The binder covered a surface of helices and adjoining loops, where tyrosines, a histidine and serines lay between a hydrophobic patch and a run of basic residues. The target was a transcription regulator PadR N-terminal domain-containing protein, and the binder was a 70-residue helical minibinder.

Target sequence: MKNLGNLEETVLLLVMIMDEPYGYAIADEYMAQTGQQISISAIHTVLMRLEKKGLIETKMDGATESRGGRRKKVCIATPSGKAIIQSLKENRMKLWSQVQGL

Starting design: SQAEDDEEFLMMLDEMFWEVEENPDSRFEVLDRRYRELLKKAKSAKQRRQLDQSYRELQQLIREMEAEAQ

The two are predicted to dock like this:
């Protein structure tokens, strides 16, 4: 069974949310969404683990055109990645529906 | 502007990570080359700290990747 850590889940969600999710952009969006800082290195580590688990795939984009001319390794959630997120969402929604007193 | 310079520097750090990843036969050599290049481009103590931190973390990541390949 593929286990998903809290950071891995958050990053996978960001990959699904963002228009152009690549290393630096994901780190920036993580801070914007959670209020917590994360290093670019930590993001790359998580992305490699997600790719190894088959939950994302990557492709190179932006080959030489603009100022900076930097290529980006853009992430895309796979069907397996989407399925795991859907399962986690359903399980959490079931538990949240049982919470009382908030 | 400082904000634009910081963003550009972070994009260069991102490029260092994927370039190392895409060159499995020469990861440490690529890392050391990019580190030296980025040292020349770091304009602030903050950027140098970010670079040094990324360098150490990427060194450790390469060691983990090579250990898993064994």
């Amino acid at each position: 069974m593929k286990n998903l850590g809290n950071l891995e889940e958050t990053v996978l969600l960001l990959v699904m949310i963002m228009d152009e999710p690549y290393g630096y952009a994901i780190a920036d969006e993580y801070m914007a969404q959670t209020g917590q800082q994360i290093s670019i290195s930590a993001i790359h580590t998580v992305l490699m683990r997600l790719e190894k688990k088959g939950l994302i795939e990557t492709k190179m984009d932006g080959a030489t055109e603009s100022r900076g001319g930097r290529r980006k390794k853009v992430c895309i959630a796979t069907p397996s990645g989407k399925a795991i997120i859907q399962s986690l969402k359903e399980n959490r929604m079931k538990l949240w529906s049982q919470v009382q007193g908030l | 502007s400082q904000a634009e310079d910081d963003e550009e520097f972070l994009m260069m750090l991102d490029e260092m990570f994927w370039e190392v990843e895409e060159n499995p036969d020469s990861r440490f050599e690529v890392l050391d080359r990019r580190y030296r290049e980025l040292l020349k481009k770091a304009k602030s103590a903050k950027q140098r700290r970010q670079l040094d931190q990324s360098y150490r973390e990427l060194q450790q990541l390469i060691r983990e990747m090579e250990a898993e390949a064994q």

All structures and effects on binding below are a prediction model's estimates, and none was measured. Each round was made from, and compared with, the baseline, meaning the best design up to that point.

## Round 1: L13E

The L13E variant showed essentially unchanged predicted binding. Neither leucine nor glutamate at this helix 1 position made steady contact with the target, which may explain why the charge was tolerated. The starting design remained the baseline.

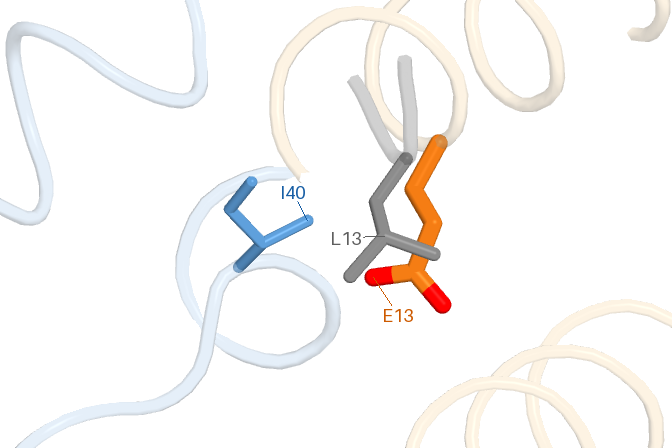
L13E near target I40, with the old side chain in gray, the new one in orange and the target residue in blue. Here and below, any dashes link polar atoms that lie close in one sampled model; only those that persist from model to model count as bonds in the text.

## Round 2: M65F

The M65F variant was predicted to bind about as strongly as the baseline and was not kept. Both side chains rested against target M48 from helix 3, so one hydrophobic group apparently served as well as the other.

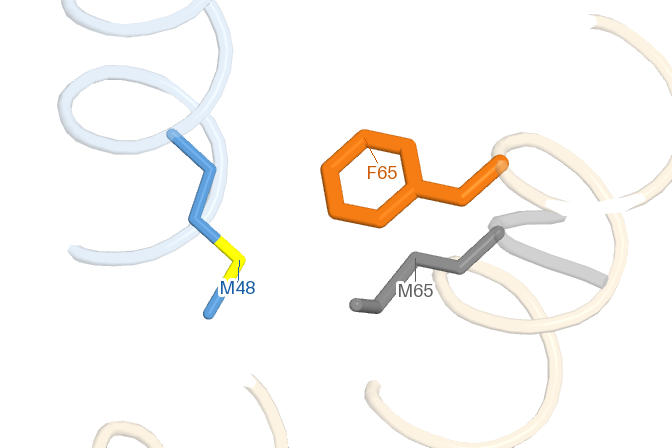
M65F beside target M48.

## Round 3: F17Y

With F17Y, the modelled grip was hardly tighter or looser than before. The helix 1 ring still lay against target I40, S41 and H44, and its new hydroxyl formed a hydrogen bond to S41. That bond may only have repaid the cost of removing water from the hydroxyl. Phenylalanine stayed.

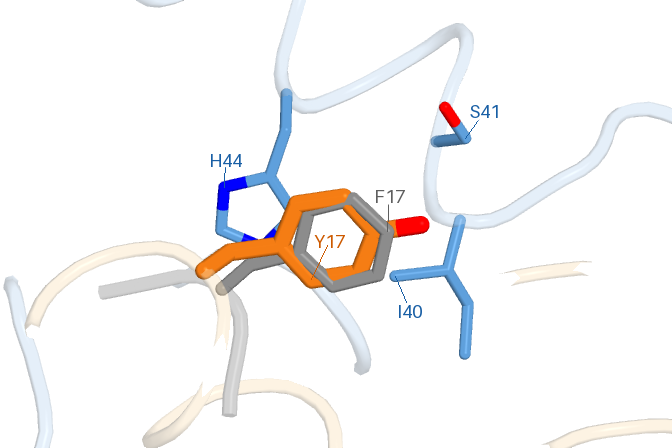
F17Y with target I40, S41 and H44.

## Round 4: E22D

The E22D variant showed about the same computed binding and was set aside. The shorter acid on helix 1 preserved the salt bridge to target K73, suggesting that either length sufficed.

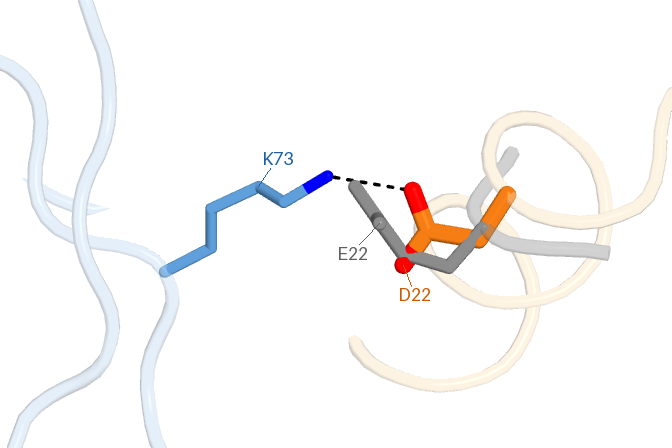
E22D beside target K73.

## Round 5: D14S

The D14S variant was expected to bind about as well as the baseline. Aspartate on helix 1 had sat against target G23 and Y24, hydrogen bonding to the Y24 backbone and to H44. Serine engaged only H44. New contacts elsewhere, including a salt bridge from binder E64 to target R49, may have compensated. Aspartate was retained.

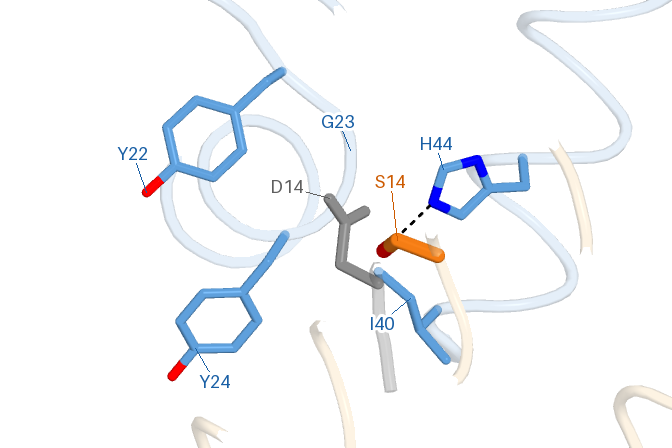
D14S among target Y22, G23, Y24, I40 and H44.

## Round 6: L10Y and D14I

With L10Y and D14I, the predicted grip was looser, and both were dropped. Binder L10 had leaned on target Y24 and I40, one helical turn from D14, but the variant could not be placed reliably on the target. Isoleucine cannot make aspartate's side-chain hydrogen bonds, and tyrosine adds bulk, so either could have contributed.

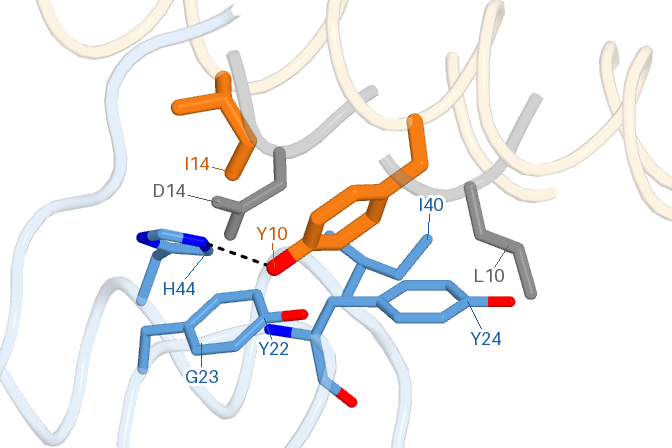
L10Y and D14I with target Y22, G23, Y24, I40 and H44.

## Round 7: L10G and M11L

The variant carrying L10G and M11L showed greatly improved predicted binding and became the baseline. Glycine gave up leucine's packing against target Y24 and I40, only grazing Y24. At binder position 11, methionine had touched target R70 alone, whereas leucine reached Y22, R70 and K72.

Leucine plausibly fitted well against the aromatic ring and the hydrocarbon stems of the basic side chains, while glycine may have relieved crowding. Neither replacement was tried alone, so the credit belongs to the pair.

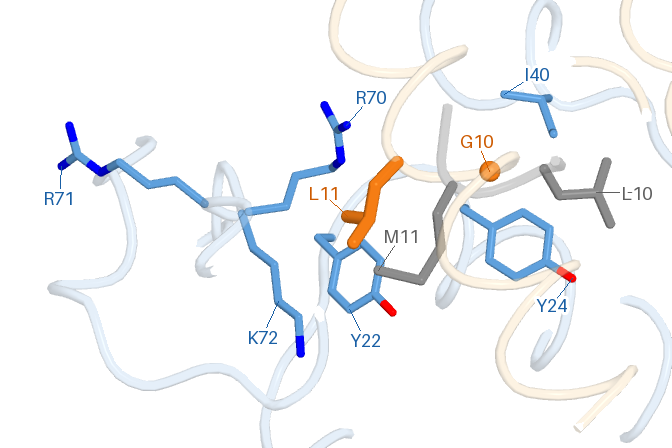
L10G and M11L with target Y22, Y24, I40 and R70 through K72.

## Round 8: S1K

The S1K variant was predicted to bind less strongly than the new baseline and was discarded. Neither residue at the binder's N-terminus touched the target steadily, so the contacts did not explain the loss.

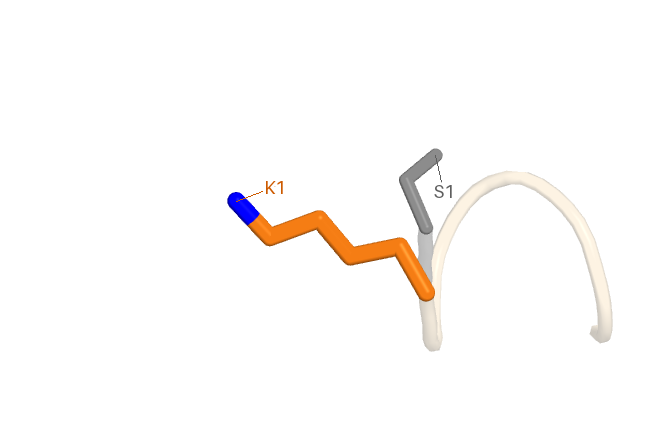
S1K, with no target residue close enough to be drawn.

## Round 9: D6L and D14L

With D6L and D14L, the modelled grip was far looser, and the baseline stood. Binder D6 had merely brushed target Y24, whereas D14 had hydrogen bonded to that residue's backbone and to target H44. No dependable bound arrangement emerged. As in round 6, a hydrophobic residue facing these polar partners was a likely cause, though it was not isolated.

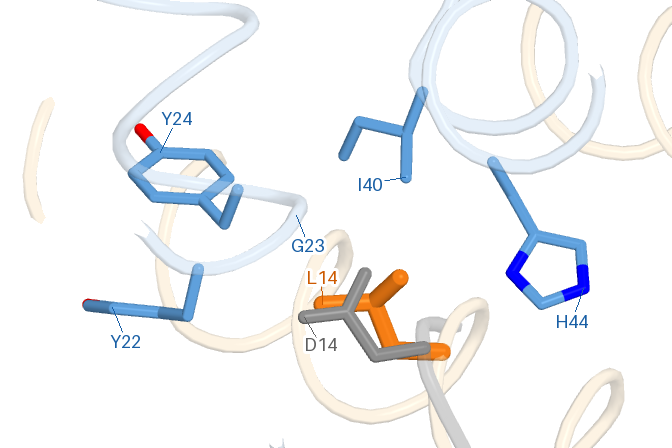
D14L among target Y22, G23, Y24, I40 and H44.

## Round 10: D14P and F17N

The variant with D14P and F17N showed sharply reduced computed binding and was rejected. Its position on the target was uncertain. Proline removed the hydrogen-bonding side chain and may have distorted helix 1, while asparagine removed the ring that had covered target S41 and H44.

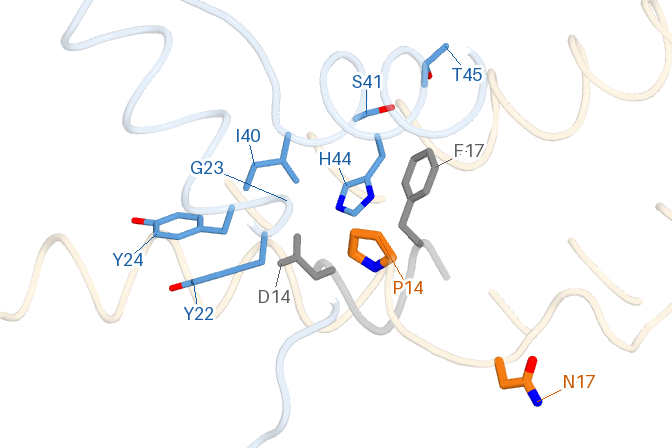
D14P and F17N laid onto the earlier design's pose, near target G23, Y24, S41 and H44.

## Round 11: L58T

The L58T variant was predicted to bind more strongly than the baseline and replaced it. Leucine on helix 3 had made no lasting target contact, and threonine only skimmed target S41. Binder W18 gained packing against target K72, while binder F17 and E57 stopped packing against target S41. The smaller, more polar residue perhaps let the helices settle differently, since its own contact explained little.

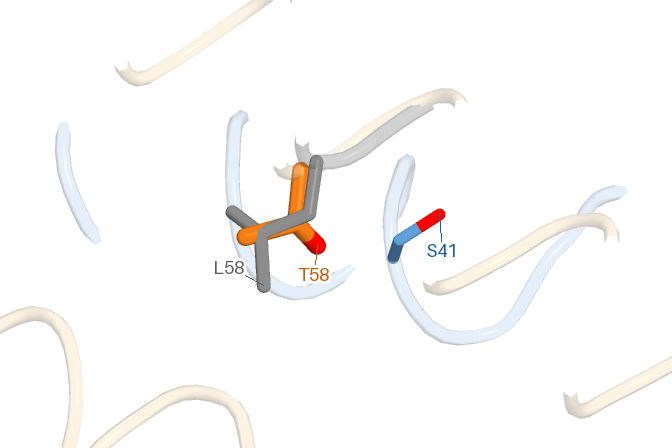
L58T beside target S41.

## Round 12: E7D and D14S

With E7D and D14S, the computed grip was much looser, and neither was kept. Binder E7 on helix 1 had formed a hydrogen bond to target Y22 and a salt bridge to target K72. The shorter aspartate lost both and bonded to target Y24 instead. Serine kept both hydrogen bonds of binder D14 but lost its packing against target G23 and Y24.

Because D14S alone had been neutral in round 5, the shortened reach at position 7 was the likelier cause, although that earlier comparison used a different baseline.

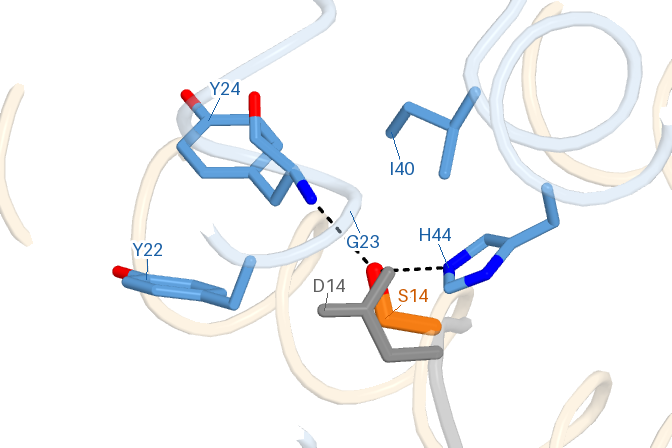
D14S with target Y22, G23, Y24, I40 and H44.

## Round 13: L13V and E57N

The variant with L13V and E57N showed much weaker predicted binding and was dropped. Binder L13 by now touched target I40, as did valine. On helix 3, glutamate had hydrogen bonded to target S39 and S41, whereas asparagine engaged S41 and A42 and let go of S39. Either that lost bond or valine's poorer helix propensity could have been responsible.

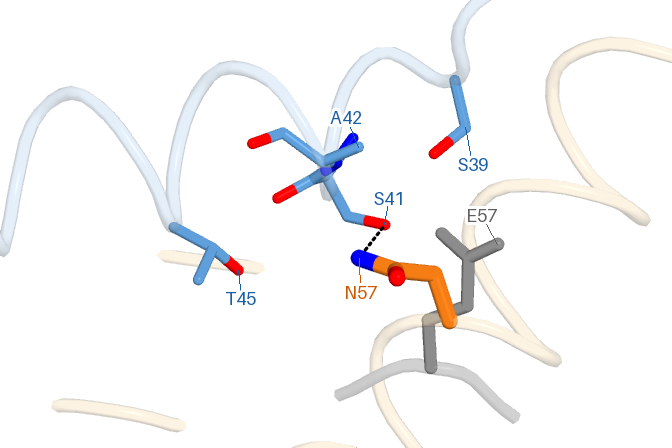
E57N with target S39, S41, A42 and T45.

## Round 14: L61I

The L61I variant was expected to bind less strongly than the baseline, so leucine stayed. Leucine had pressed against target M48 from helix 3, but isoleucine only grazed target S41 and T45. The salt bridge from binder E21 to target K73 also disappeared. Branching nearer the backbone probably suited the reach to the methionine less well.

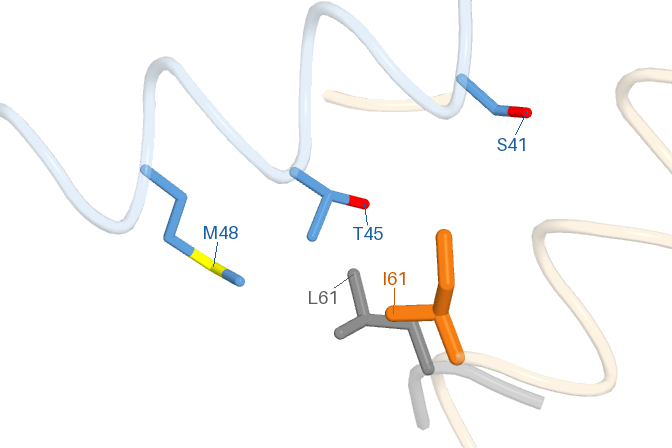
L61I with target S41, T45 and M48.

## Round 15: M12I and L13V

With M12I and L13V, the predicted grip was far looser, and the baseline was unchanged. The two positions still touched target R70 and I40 respectively, so the contacts offered no clear explanation. Adjacent beta-branched residues may have strained helix 1. L13V was shared with round 13, which cast suspicion on it without isolating it.

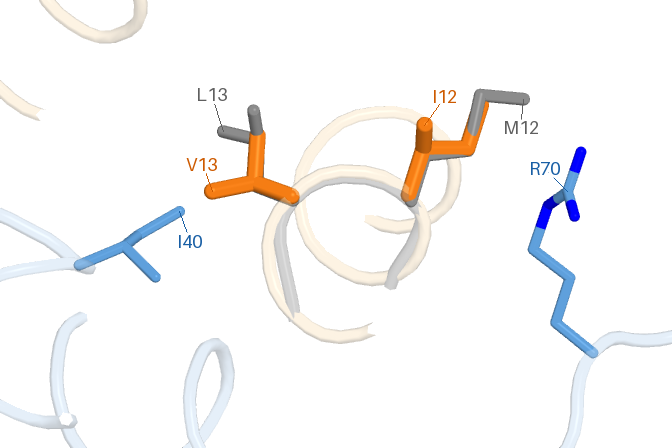
M12I and L13V with target I40 and R70.

## Round 16: S54N

The S54N variant showed roughly unchanged modelled binding and was not adopted. Serine on helix 3 had scarcely reached target I40 and S41. Asparagine hydrogen bonded to both backbones and to the S41 side chain, but as in round 3, these bonds may simply have replaced bonds to water.

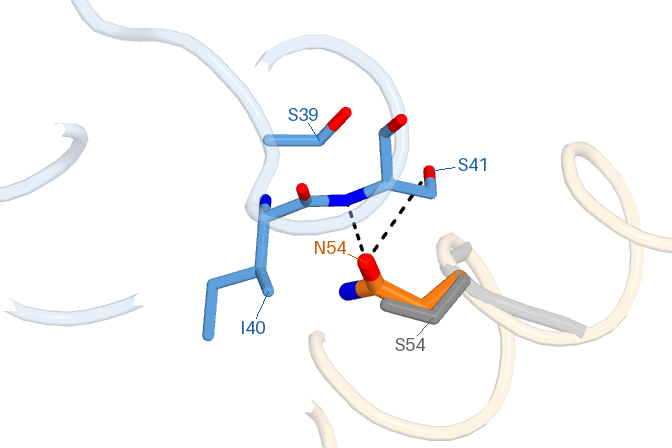
S54N with target S39, I40 and S41.

## Round 17: W18E and E21L

The variant with W18E and E21L was computed to bind about as strongly as the baseline, which stayed in place. Tryptophan on helix 1 had spanned target M60, K72 and K73, while glutamate touched only K73. Leucine at binder position 21 kept the contact with target M48, losing both a salt bridge to target K73 and a repulsive approach to target E51. A gain at one position may have masked a loss at the other.

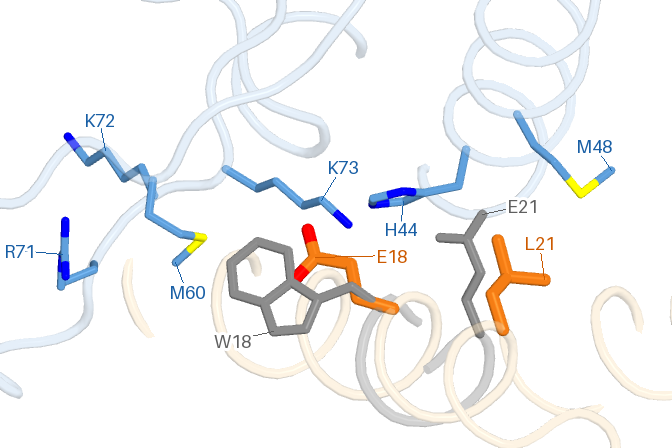
W18E and E21L with target H44, M48, M60 and R71 through K73.

## Round 18: E21M

With E21M, the predicted grip was tighter, and the replacement was carried forward. Methionine touched target M48 only lightly and gave up the salt bridge to target K73, but it removed the negative charge beside target E51. Binder D14, F17 and W18 gained contacts with the target's G23 backbone, M48 and L47 respectively, while some packing against target Y24 and I40 was lost. Relief of repulsion and a resettling of helix 1 were plausible reasons for the gain.

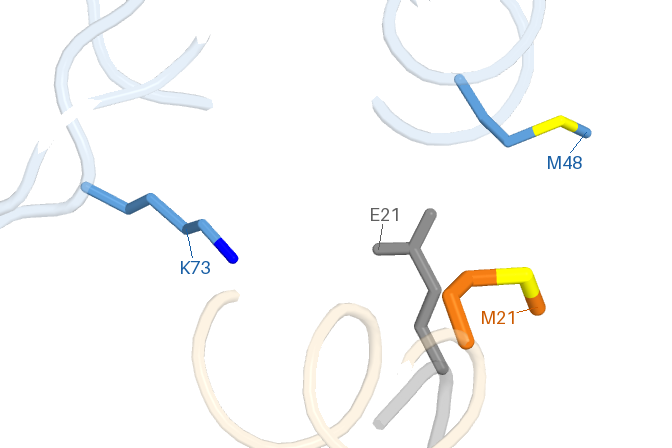
E21M with target M48 and K73.

## The resulting design

The best design overall came from round 18 and carried L10G, M11L, E21M and L58T. It was predicted to bind far better than the starting design, and its interface was modelled with confidence.

Final sequence: SQAEDDEEFGLMLDEMFWEVMENPDSRFEVLDRRYRELLKKAKSAKQRRQLDQSYRETQQLIREMEAEAQ

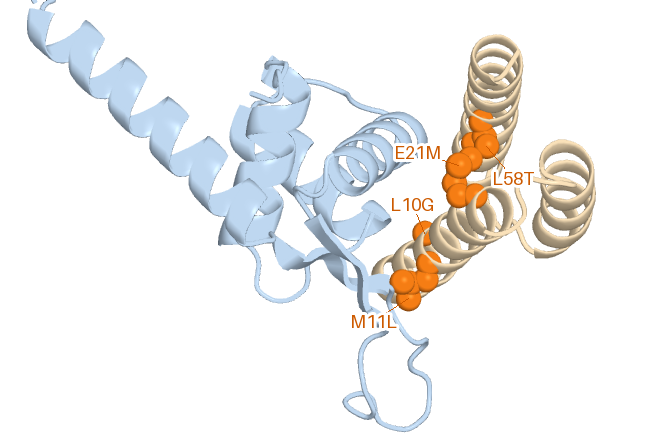
The whole final complex, with the target in pale blue, the binder in pale orange and the side chains that differ from the start as orange spheres.

## What the target wants

On binder helix 1, the predictions favored glycine at position 10 paired with leucine at 11, which lay against target Y22, R70 and K72. They also favored glutamate at 7, long enough to reach target Y22, and a small hydrogen-bonding residue at 14, facing target H44 and the Y24 backbone. Binder E8, E15 and E22 supplied acidic partners for target R70 and K73, while the rings of binder F17 and W18 covered target H44, L47 and M48. At binder position 21, near target E51, neutral methionine was preferred to glutamate.

On helix 3, the favored design had glutamate at 57 spanning target S39 and S41, threonine at 58, and leucine at 61 against target M48.

The predictions argued against isoleucine at binder position 61 and lysine at 1. On the evidence of paired replacements only, they also disfavored hydrophobic residues or proline at 14, beta-branched residues at 12 and 13, and shorter side chains at 7 and 57. Extra hydrogen bonds around target S41 brought no predicted benefit by themselves.